A loop tyrosine, flanked in the fold by a lysine and a proline, marked the site on zebrafish (Danio rerio) thioredoxin domain-containing protein 17 against which this antibody Fv was modelled. Every structure and binding effect here was computed, and none was measured.

Target: MSKYEEVAVHGYEEFCKAVSDRKGKEIFAYFSGDKDEHGKSWCPDCVKAEPVVRAELPHLPEGTVFIYCQVGDRPYWKDSNNDFKKTLKLTGVPTLLRYGTPQKLVEEECFKADLVRMMFTED

Starting design: VH: QVQLQESGPGLVKPSQTLSLTCSFSGFPLNTGSLGVGWIRQPSGKGLEWLAHIYGKDIKLYNPSLKSRLTISKDTSKNQVSLKITSVTAADTAVYFCARLEGGLGKEDSWGQGTLVTVSS VL: DIQMTQSTSSLSASVGDRVTITCRASQSVLHLLNWYQQKPGKAVKLLIYWDDLLESGVPSRFSGSGSGTDYTLTISSLQQEDFATYFCQQNFFLEQTFGQGTKLEIK

Backbone model:
Amino acid sequence: MSKYEEVAVHGYEEFCKAVSDRKGKEIFAYFSGDKDEHGKSWCPDCVKAEPVVRAELPHLPEGTVFIYCQVGDRPYWKDSNNDFKKTLKLTGVPTLLRYGTPQKLVEEECFKADLVRMMFTED
Amino acid sequence: QVQLQESGPGLVKPSQTLSLTCSFSGFPLNTGSLGVGWIRQPSGKGLEWLAHIYGKDIKLYNPSLKSRLTISKDTSKNQVSLKITSVTAADTAVYFCARLEGGLGKEDSWGQGTLVTVSS
Amino acid sequence: DIQMTQSTSSLSASVGDRVTITCRASQSVLHLLNWYQQKPGKAVKLLIYWDDLLESGVPSRFSGSGSGTDYTLTISSLQQEDFATYFCQQNFFLEQTFGQGTKLEIK
């Protein structure tokens, strides 16, 4: 059956709840600019990265959690005081990170399939 | 069985470089999910985190001390080293190394600590 | 810089007592909050991680709880071996910080 759990969330509050519900689990989190009514993110790098990240998801270890987080619209993201920037210290979207560790891929790194695979298969 | 042991000089003169070694066994330090960290405790005071190094050579430093700290590893010897430059009496402390299980954010195994005194 | 405050530096109690030790973070740490026990002459021991998960081999009389900025460690029935100093630690911001410690002493 499924080797990993995927959770889709919108905004910081839902992200925090998703993490709180999965204490002690290995969590990979992907942060992307919000999609419009046609399913397209306002973030060009996020549009480019998503198919690359999704192609590598089968490499996630069994029992891990993948959180797909839409961070908010462009005005929210441009606010340097948004919750993601203040607490998680995100510097750009897309960001793929292993929650609780310094391991992350930012912006163009997220559409390099070898880097994404390495992050998912590292131990 | 996970074990960590600190070694250091015992006594260091002010302005010199303090060098510490953590020798460990029972786990490999070769992935991004495991790390070794250094924590110190001045006499009668609390614990202060200094630095982490992970198996893929990712390094984190306490921002207030970053300019004086260097952490490195030798995976063939199962050792992690910490250097602190330009020491003063404020660097007198017991120094601990510990295994960090990074995905869970915890120091789950600690050494016994080694005392370093900075004195002229 | 995230400050972790243990408002009580020393606490006296008797064997059998229920003891609660508190820890406050200057910002939310989203449950990445650990508790450690330190005894003279012994290695520091992890008790609780992710605010309320018990580390393997730790007695069930230890428990954690908390939310947002406020976290507690509880010992439900204090034993002789529990007299020690207890530290909270955040790992949410990766650049870890510890509380100052709470020394639990025999009454």
């Amino acid at each position: 059956m499924s080797k990993y759990e995927e959770v889709a969330v919108h905004g910081y509050e839902e992200f925090c709840k998703a993490v709180s519900d999965r204490k002690g689990k290995e969590i990979f989190a992907y942060f992307s600019g919000d999609k419009d009514e046609h399913g397209k993110s306002w973030c060009p790098d996020c549009v480019k990265a998503e198919p690359v990240v999704r192609a590598e998801l089968p490499h996630l270890p069994e029992g891990t959690v993948f959180i797909y987080c839409q961070v908010g619209d462009r005005p929210y993201w441009k606010d340097s005081n948004n919750d993601f920037k203040k607490t998680l210290k995100l510097t750009g979207v897309p960001t793929l990170l292993r929650y609780g560790t310094p391991q992350k891929l930012v912006e163009e790194e997220c559409f390099k399939a070898d880097l994404v695979r390495m992050m998912f298969t590292e131990d | 069985q996970v074990q960590l042991q600190e070694s250091g000089p015992g006594l260091v003169k002010p302005s010199q470089t303090l060098s510490l070694t953590c020798s460990f066994s029972g786990f490999p330090l070769n992935t991004g999910s495991l790390g070794v960290g250094w924590i110190r405790q001045p006499s009668g005071k609390g614990l202060e985190w200094l630095a982490h190094i992970y198996g893929k050579d990712i390094k984190l430093y306490n921002p207030s001390l970053k300019s004086r700290l260097t952490i490195s590893k030798d995976t063939s010897k199962n050792q992690v080293s910490l250097k602190i430059t330009s020491v003063t009496a404020a660097d007198t402390a017991v120094y601990f190394c510990a295994r960090l299980e990074g995905g869970l954010g915890k120091e789950d195994s600690w050494g016994q600590g080694t005392l370093v005194t900075v004195s002229s | 810089d995230i400050q972790m405050t243990q408002s009580t530096s020393s606490l006296s109690a008797s064997v059998g007592d229920r003891v609660t030790i508190t820890c406050r973070a200057s910002q939310s740490v989203l449950h990445l909050l650990n508790w450690y026990q330190q005894k003279p002459g012994k290695a520091v021991k992890l008790l609780i991680y992710w605010d309320d998960l018990l580390e393997s081999g730790v007695p069930s009389r230890f428990s954690g709880s908390g939310s947002g900025t406020d976290y507690t460690l509880t010992i439900s029935s204090l034993q002789q071996e529990d007299f020690a100093t207890y530290f909270c630690q955040q790992n949410f911001f990766l650049e870890q910080t510890f509380g100052q410690g709470t020394k639990l002493e025999i009454k």

Binder residues carry HC or LC for heavy or light chain, unmarked residues are the target's, and numbering runs sequentially along each chain. At the start, the LC loops surrounded Tyr99 and Lys23, while the second HC loop and LC Leu94 enclosed Pro102.

Taken alone, LC Leu94Trp gave a variant predicted to bind less tightly than the starting design. The leucine had lain along Gly100, Thr101 and Pro102, whereas the tryptophan kept only Pro102. Its rigid ring probably fitted this turn poorly, and new HC hydrogen bonds to Asp123 did not compensate.

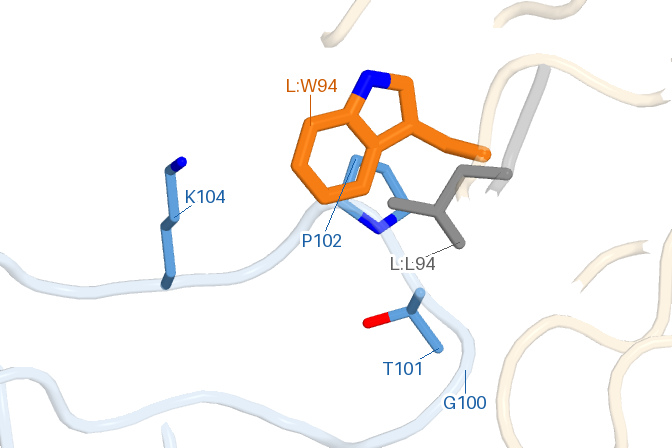
LC Leu94Trp beside Gly100, Thr101, Pro102 and Lys104, with the old side chain gray, the new one orange and the target blue. Throughout, dashed lines are the polar contacts of just the one model drawn; the text goes by what most predictions agree on, which may be fewer bonds.

The predicted interface for LC Trp50Ile + LC Leu53Asp + LC Phe92Asp was far worse than that of the starting design. LC Trp50 had covered Val19, Lys23, Gly24 and Tyr99, LC Leu53 had touched Lys23, and LC Phe92 had met Thr87, Leu88 and Tyr99. The variant could not be placed reliably, so the loss of nonpolar surface was only a plausible cause.

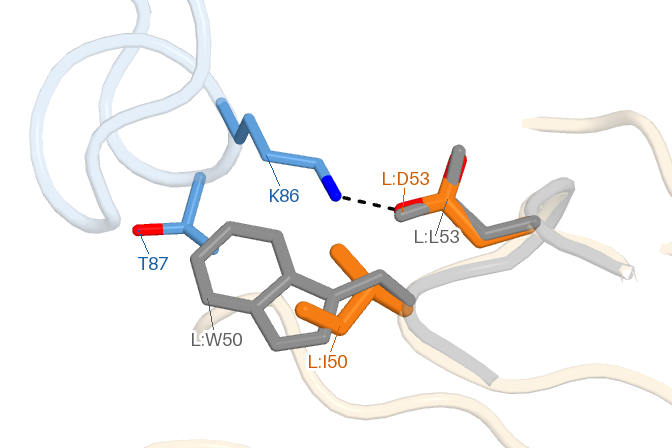
LC Trp50Ile + LC Leu53Asp near Lys86 and Thr87, with the old binder overlaid on the new pose.

Against the starting design, HC Lys56Asn won on predicted binding, and this variant became the working design. The lysine's salt bridge with Glu122 gave way to a hydrogen bond from asparagine to Gln103, which the HC Gly32 backbone also engaged. A short amide may have let both loops settle against that glutamine.

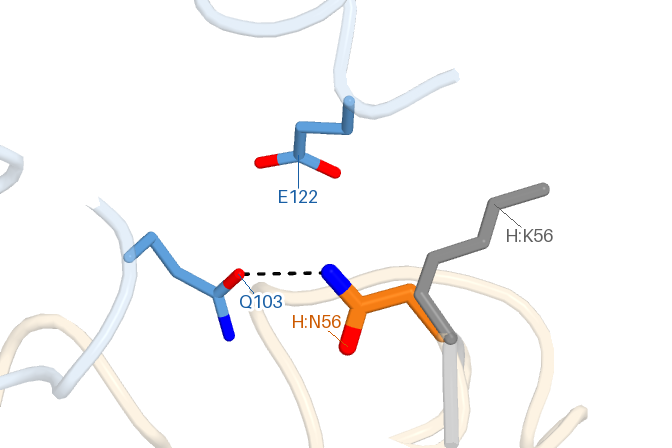
HC Lys56Asn with Gln103 and Glu122.

With LC Phe92Ser, the binder's modelled hold on the target was about unchanged, and the swap was not kept. Serine only grazed Tyr99, where the ring had rested against Thr87, Leu88 and Tyr99. New contacts, including a salt bridge from LC Asp1 to Lys89, may have offset the loss.

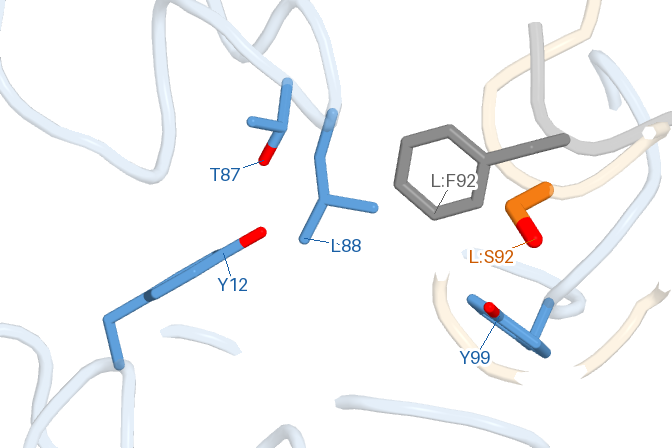
LC Phe92Ser with Tyr12, Thr87, Leu88 and Tyr99.

For HC Leu60Val + HC Glu107Gln + LC Leu94Glu, predicted binding was lower. HC Val60 still reached Pro102, and HC position 107 had no stable target contact either way. LC Glu94 kept Pro102 but gave up Gly100 and Thr101. Thinner packing around the turn may have contributed, though no single swap could be blamed.

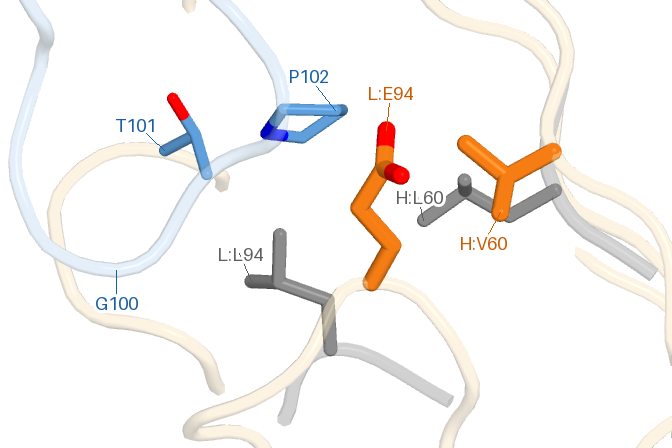
LC Leu94Glu + HC Leu60Val around Gly100, Thr101 and Pro102.

On its own, HC Gly103Ser was expected to leave binding about as tight as in the working design, so glycine stayed. The glycine had skimmed Glu26, Tyr99 and Thr101, and serine sat more firmly against Glu26. Elsewhere the LC gained contacts with Tyr99 and Lys23 but lost others with Ser20, Thr87 and Leu88, apparently an even trade.

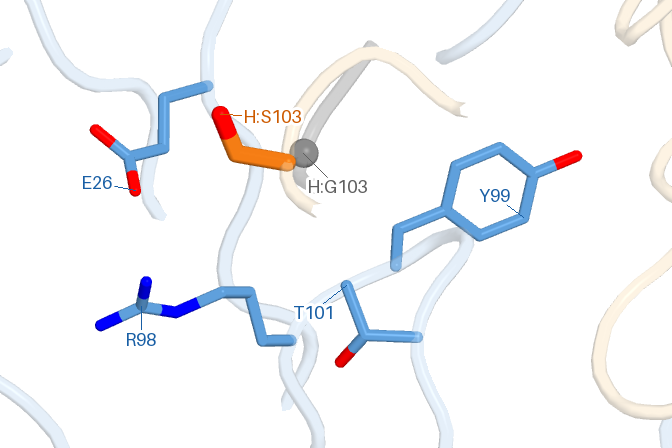
HC Gly103Ser with Glu26, Arg98, Tyr99 and Thr101.

The computed interface for HC Pro28Ser + HC Gly102Ala + LC Leu94Glu was about equal to that of the working design, which was retained. LC Glu94 formed a salt bridge with Lys104, HC Ala102 brushed Thr101, and HC Ser28 made no lasting contact. Losing the bond between HC Asn56 and Gln103, along with some packing, may have cancelled the benefit of the charge pair.

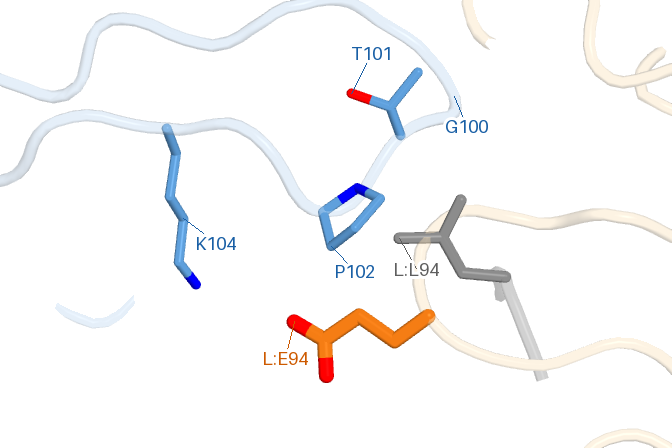
LC Leu94Glu with Gly100, Thr101, Pro102 and Lys104.

Against the working design, HC Gly35Ala + HC Gly102Ala + LC Leu94Glu came out ahead on predicted binding, and all three swaps were carried forward. The new side chains did little directly: HC Ala35 had no stable target contact, HC Ala102 grazed Thr101, and LC Glu94 only just reached Lys104. Neighbouring LC Phe93, however, left Thr87 for Leu88, Tyr99 and Gly100. Alanine restricts a backbone more than glycine does, so the gain may have come from loop positioning.

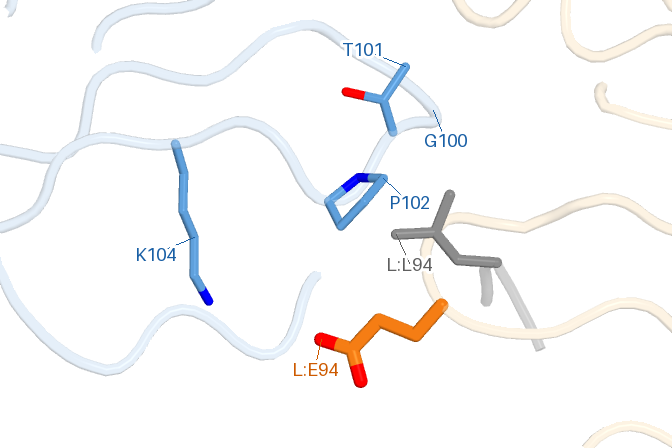
LC Leu94Glu near Lys104 and the stretch from Gly100 to Pro102.

With HC Pro28Ser, the predicted hold stayed much the same, and proline was kept. Neither residue engaged the target, although nearby hydrogen bonds to Glu122 were reshuffled. This variant differed from the earlier HC Pro28Ser combination only by HC Gly35Ala, which suggested that this alanine had helped indirectly.

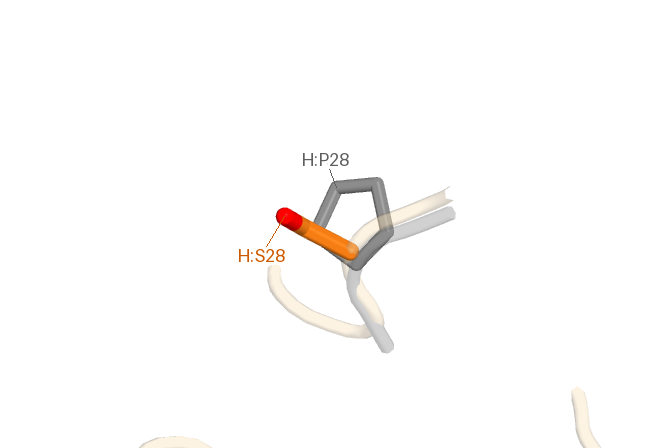
HC Pro28Ser, with no target residue close enough to draw.

For HC Glu107Gln, computed binding was higher, and the swap joined the working design. Neither side chain had a stable target contact, but HC Leu104 shifted from Gly24 to Glu26 and LC Leu30 picked up Thr87. The contacts did not clearly explain the gain. Removing a negative charge may have eased the loop's approach to acidic Glu26. The same swap had earlier been part of a losing combination, which showed how grouped swaps can hide a useful one.

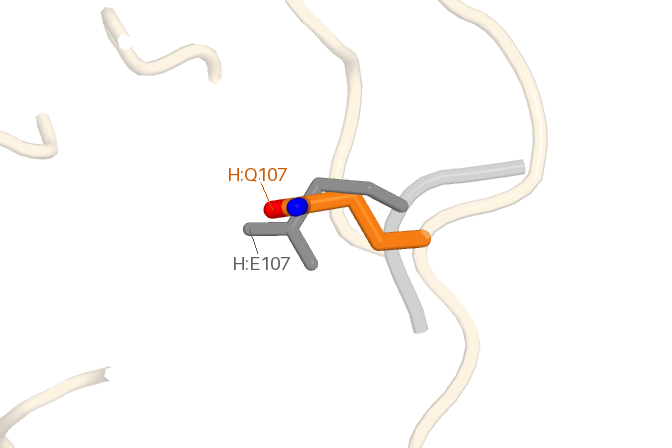
HC Glu107Gln, with no target residue within drawing range.

Taken alone, the LC Phe93Ser variant was predicted to bind less tightly than the working design. The phenylalanine had spread across Leu88, Tyr99, Gly100 and Thr101, with a hydrogen bond between its backbone and that of Gly100. Serine kept none of this, and the LC Leu30 backbone also let go of Tyr99. The ring probably anchored its loop and held the backbone in bonding position.

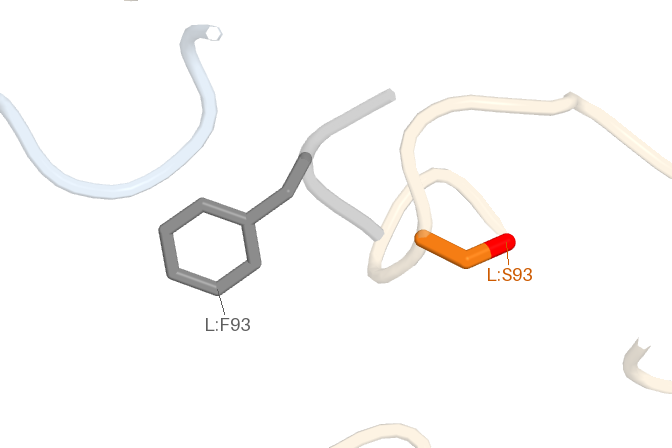
LC Phe93Ser, with the old binder overlaid on the new pose and no target residue near enough to draw.

The modelled interface for HC Asn56Tyr + HC Gly103Arg + LC Glu94Tyr was far worse than that of the working design. HC Arg103 formed salt bridges with Glu26 and Asp123, and LC Tyr94 covered Gly100 to Pro102 and bonded to the Thr101 backbone. HC Tyr56 lay against Glu122, but the hydrogen bonds to Gln103 from HC positions 56 and 32 were gone. Their loss, or the strain of fitting three large side chains, may have outweighed the added contacts.

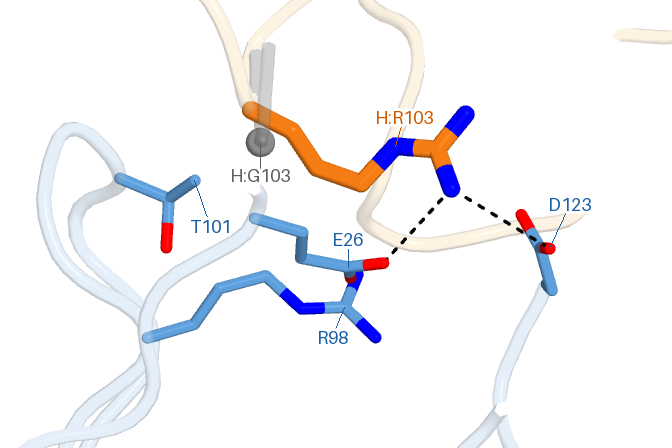
HC Gly103Arg with Glu26, Arg98, Thr101 and Asp123.

Against the working design, LC Trp50Gln roughly tied on predicted binding and was not adopted. Broad packing over Val19, Lys23, Gly24 and Tyr99 was exchanged for a hydrogen bond to the Gly24 backbone. That bond, with new polar contacts to Glu122 and Lys89 elsewhere, seemed able to stand in for the ring.

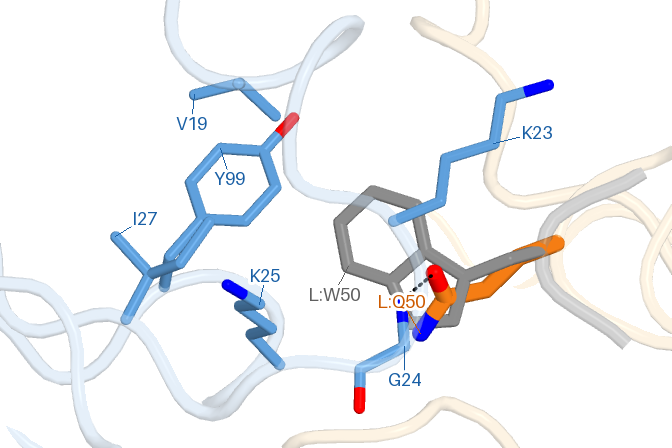
LC Trp50Gln with Val19, Lys23, Gly24 and Tyr99.

With HC Leu104Gln, the modelled hold loosened slightly. The leucine had leaned on Glu26, while the glutamine bonded to the Gly24 backbone instead. HC Asn56 also switched from Gln103 to Glu122. Either change could have accounted for so small a cost.

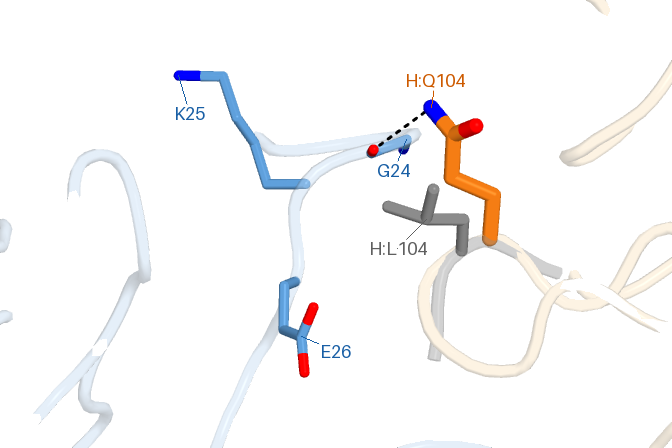
HC Leu104Gln with Gly24, Lys25 and Glu26.

For HC Gly103His + LC Leu30Trp + LC His31Trp, predicted binding was far lower. LC Trp30 met Cys16 but lost the leucine's packing with Thr87 and Leu88 and its backbone bond to Tyr99. LC Trp31 stayed on Ser20 and Lys23, and HC His103 reached Glu26 as HC Leu104 left it. The bond from HC Asn56 to Gln103 also broke, so the combined bulk may have displaced the binder.

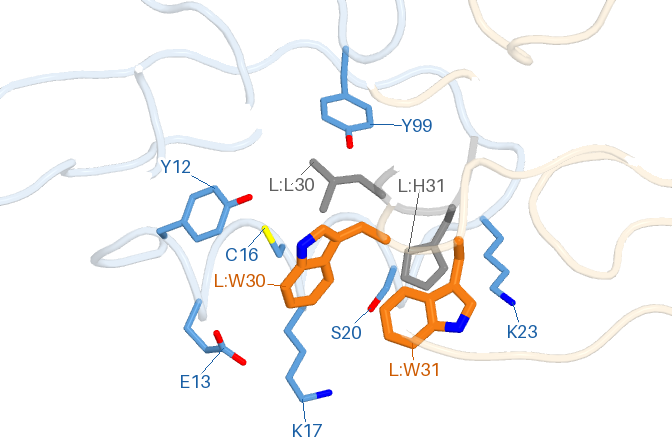
LC Leu30Trp + LC His31Trp with Cys16, Ser20, Lys23 and Tyr99.

Taken together, LC His31Glu + LC Leu32Gln + LC Asp52Leu gave a variant expected to bind slightly less tightly than the working design. LC Glu31 bonded to Ser20 and formed a salt bridge with Lys23, while LC Leu52 gave one up. LC Gln32 remained against Tyr99 and added a hydrogen bond. The charge pair had merely moved, and lost HC contacts with Gln103, Pro102 and Glu26 perhaps tipped the balance.

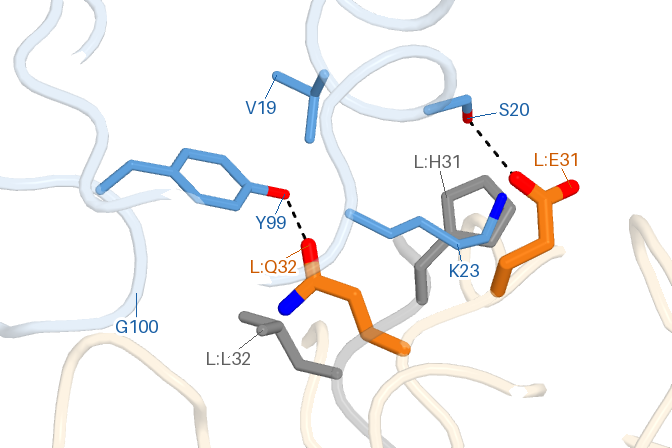
LC His31Glu + LC Leu32Gln with Ser20, Lys23 and Tyr99.

The predicted interface for HC Leu60Ser + HC Gly103Gln + LC Leu32Val was far worse than that of the working design. HC Leu60 had supported Pro102 and LC Leu32 had supported Tyr99. Shortening both while enlarging HC Gly103 plausibly spoiled the fit, but the pose was too uncertain for contacts to confirm this.

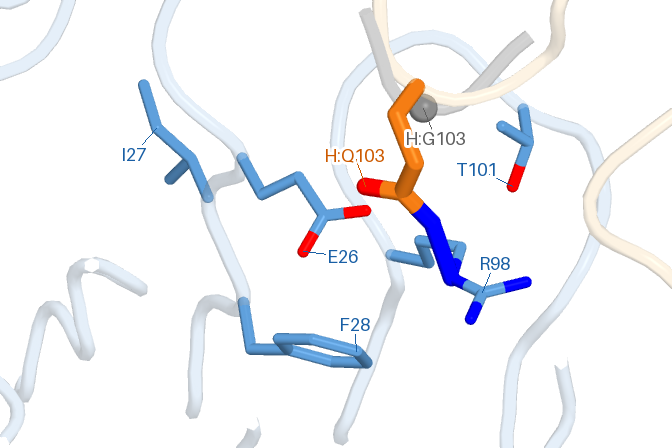
HC Gly103Gln with Glu26, Ile27, Phe28, Arg98 and Thr101.

The best design overall carried HC Gly35Ala + HC Lys56Asn + HC Gly102Ala + HC Glu107Gln + LC Leu94Glu. It was predicted to bind far better than the start, with a confidently modelled interface.

Final design: VH: QVQLQESGPGLVKPSQTLSLTCSFSGFPLNTGSLAVGWIRQPSGKGLEWLAHIYGNDIKLYNPSLKSRLTISKDTSKNQVSLKITSVTAADTAVYFCARLEAGLGKQDSWGQGTLVTVSS VL: DIQMTQSTSSLSASVGDRVTITCRASQSVLHLLNWYQQKPGKAVKLLIYWDDLLESGVPSRFSGSGSGTDYTLTISSLQQEDFATYFCQQNFFEEQTFGQGTKLEIK

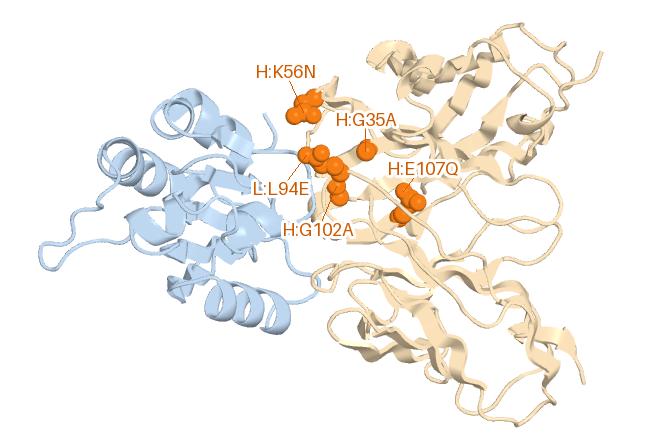
The whole final complex, with the target pale blue, the binder pale orange and the changed side chains as orange spheres.

The predictions favored nonpolar cover from Leu88 across to the Tyr99 to Pro102 loop. This came from an aromatic ring at LC 93, leucines at LC 30 and LC 32, and HC Tyr54, HC Ile58 and HC Leu60 around the proline. They also favored a short amide at HC 56 facing Gln103, neutral glutamine at HC 107, and the alanines at HC 35 and HC 102 that arrived with LC Glu94. Leucine was slightly preferred to glutamine at HC 104. LC Asp51 and LC Asp52 paired with Lys23, though neither was tested alone, while the rings at LC 50 and LC 92 could each be replaced singly with little predicted change.

The predictions disfavored serine at LC 93, tryptophan at LC 94, and stripping several nonpolar contacts at once. HC 103 looked safest kept small: serine was tolerated, whereas every variant with a larger residue there fared far worse, although always alongside other swaps.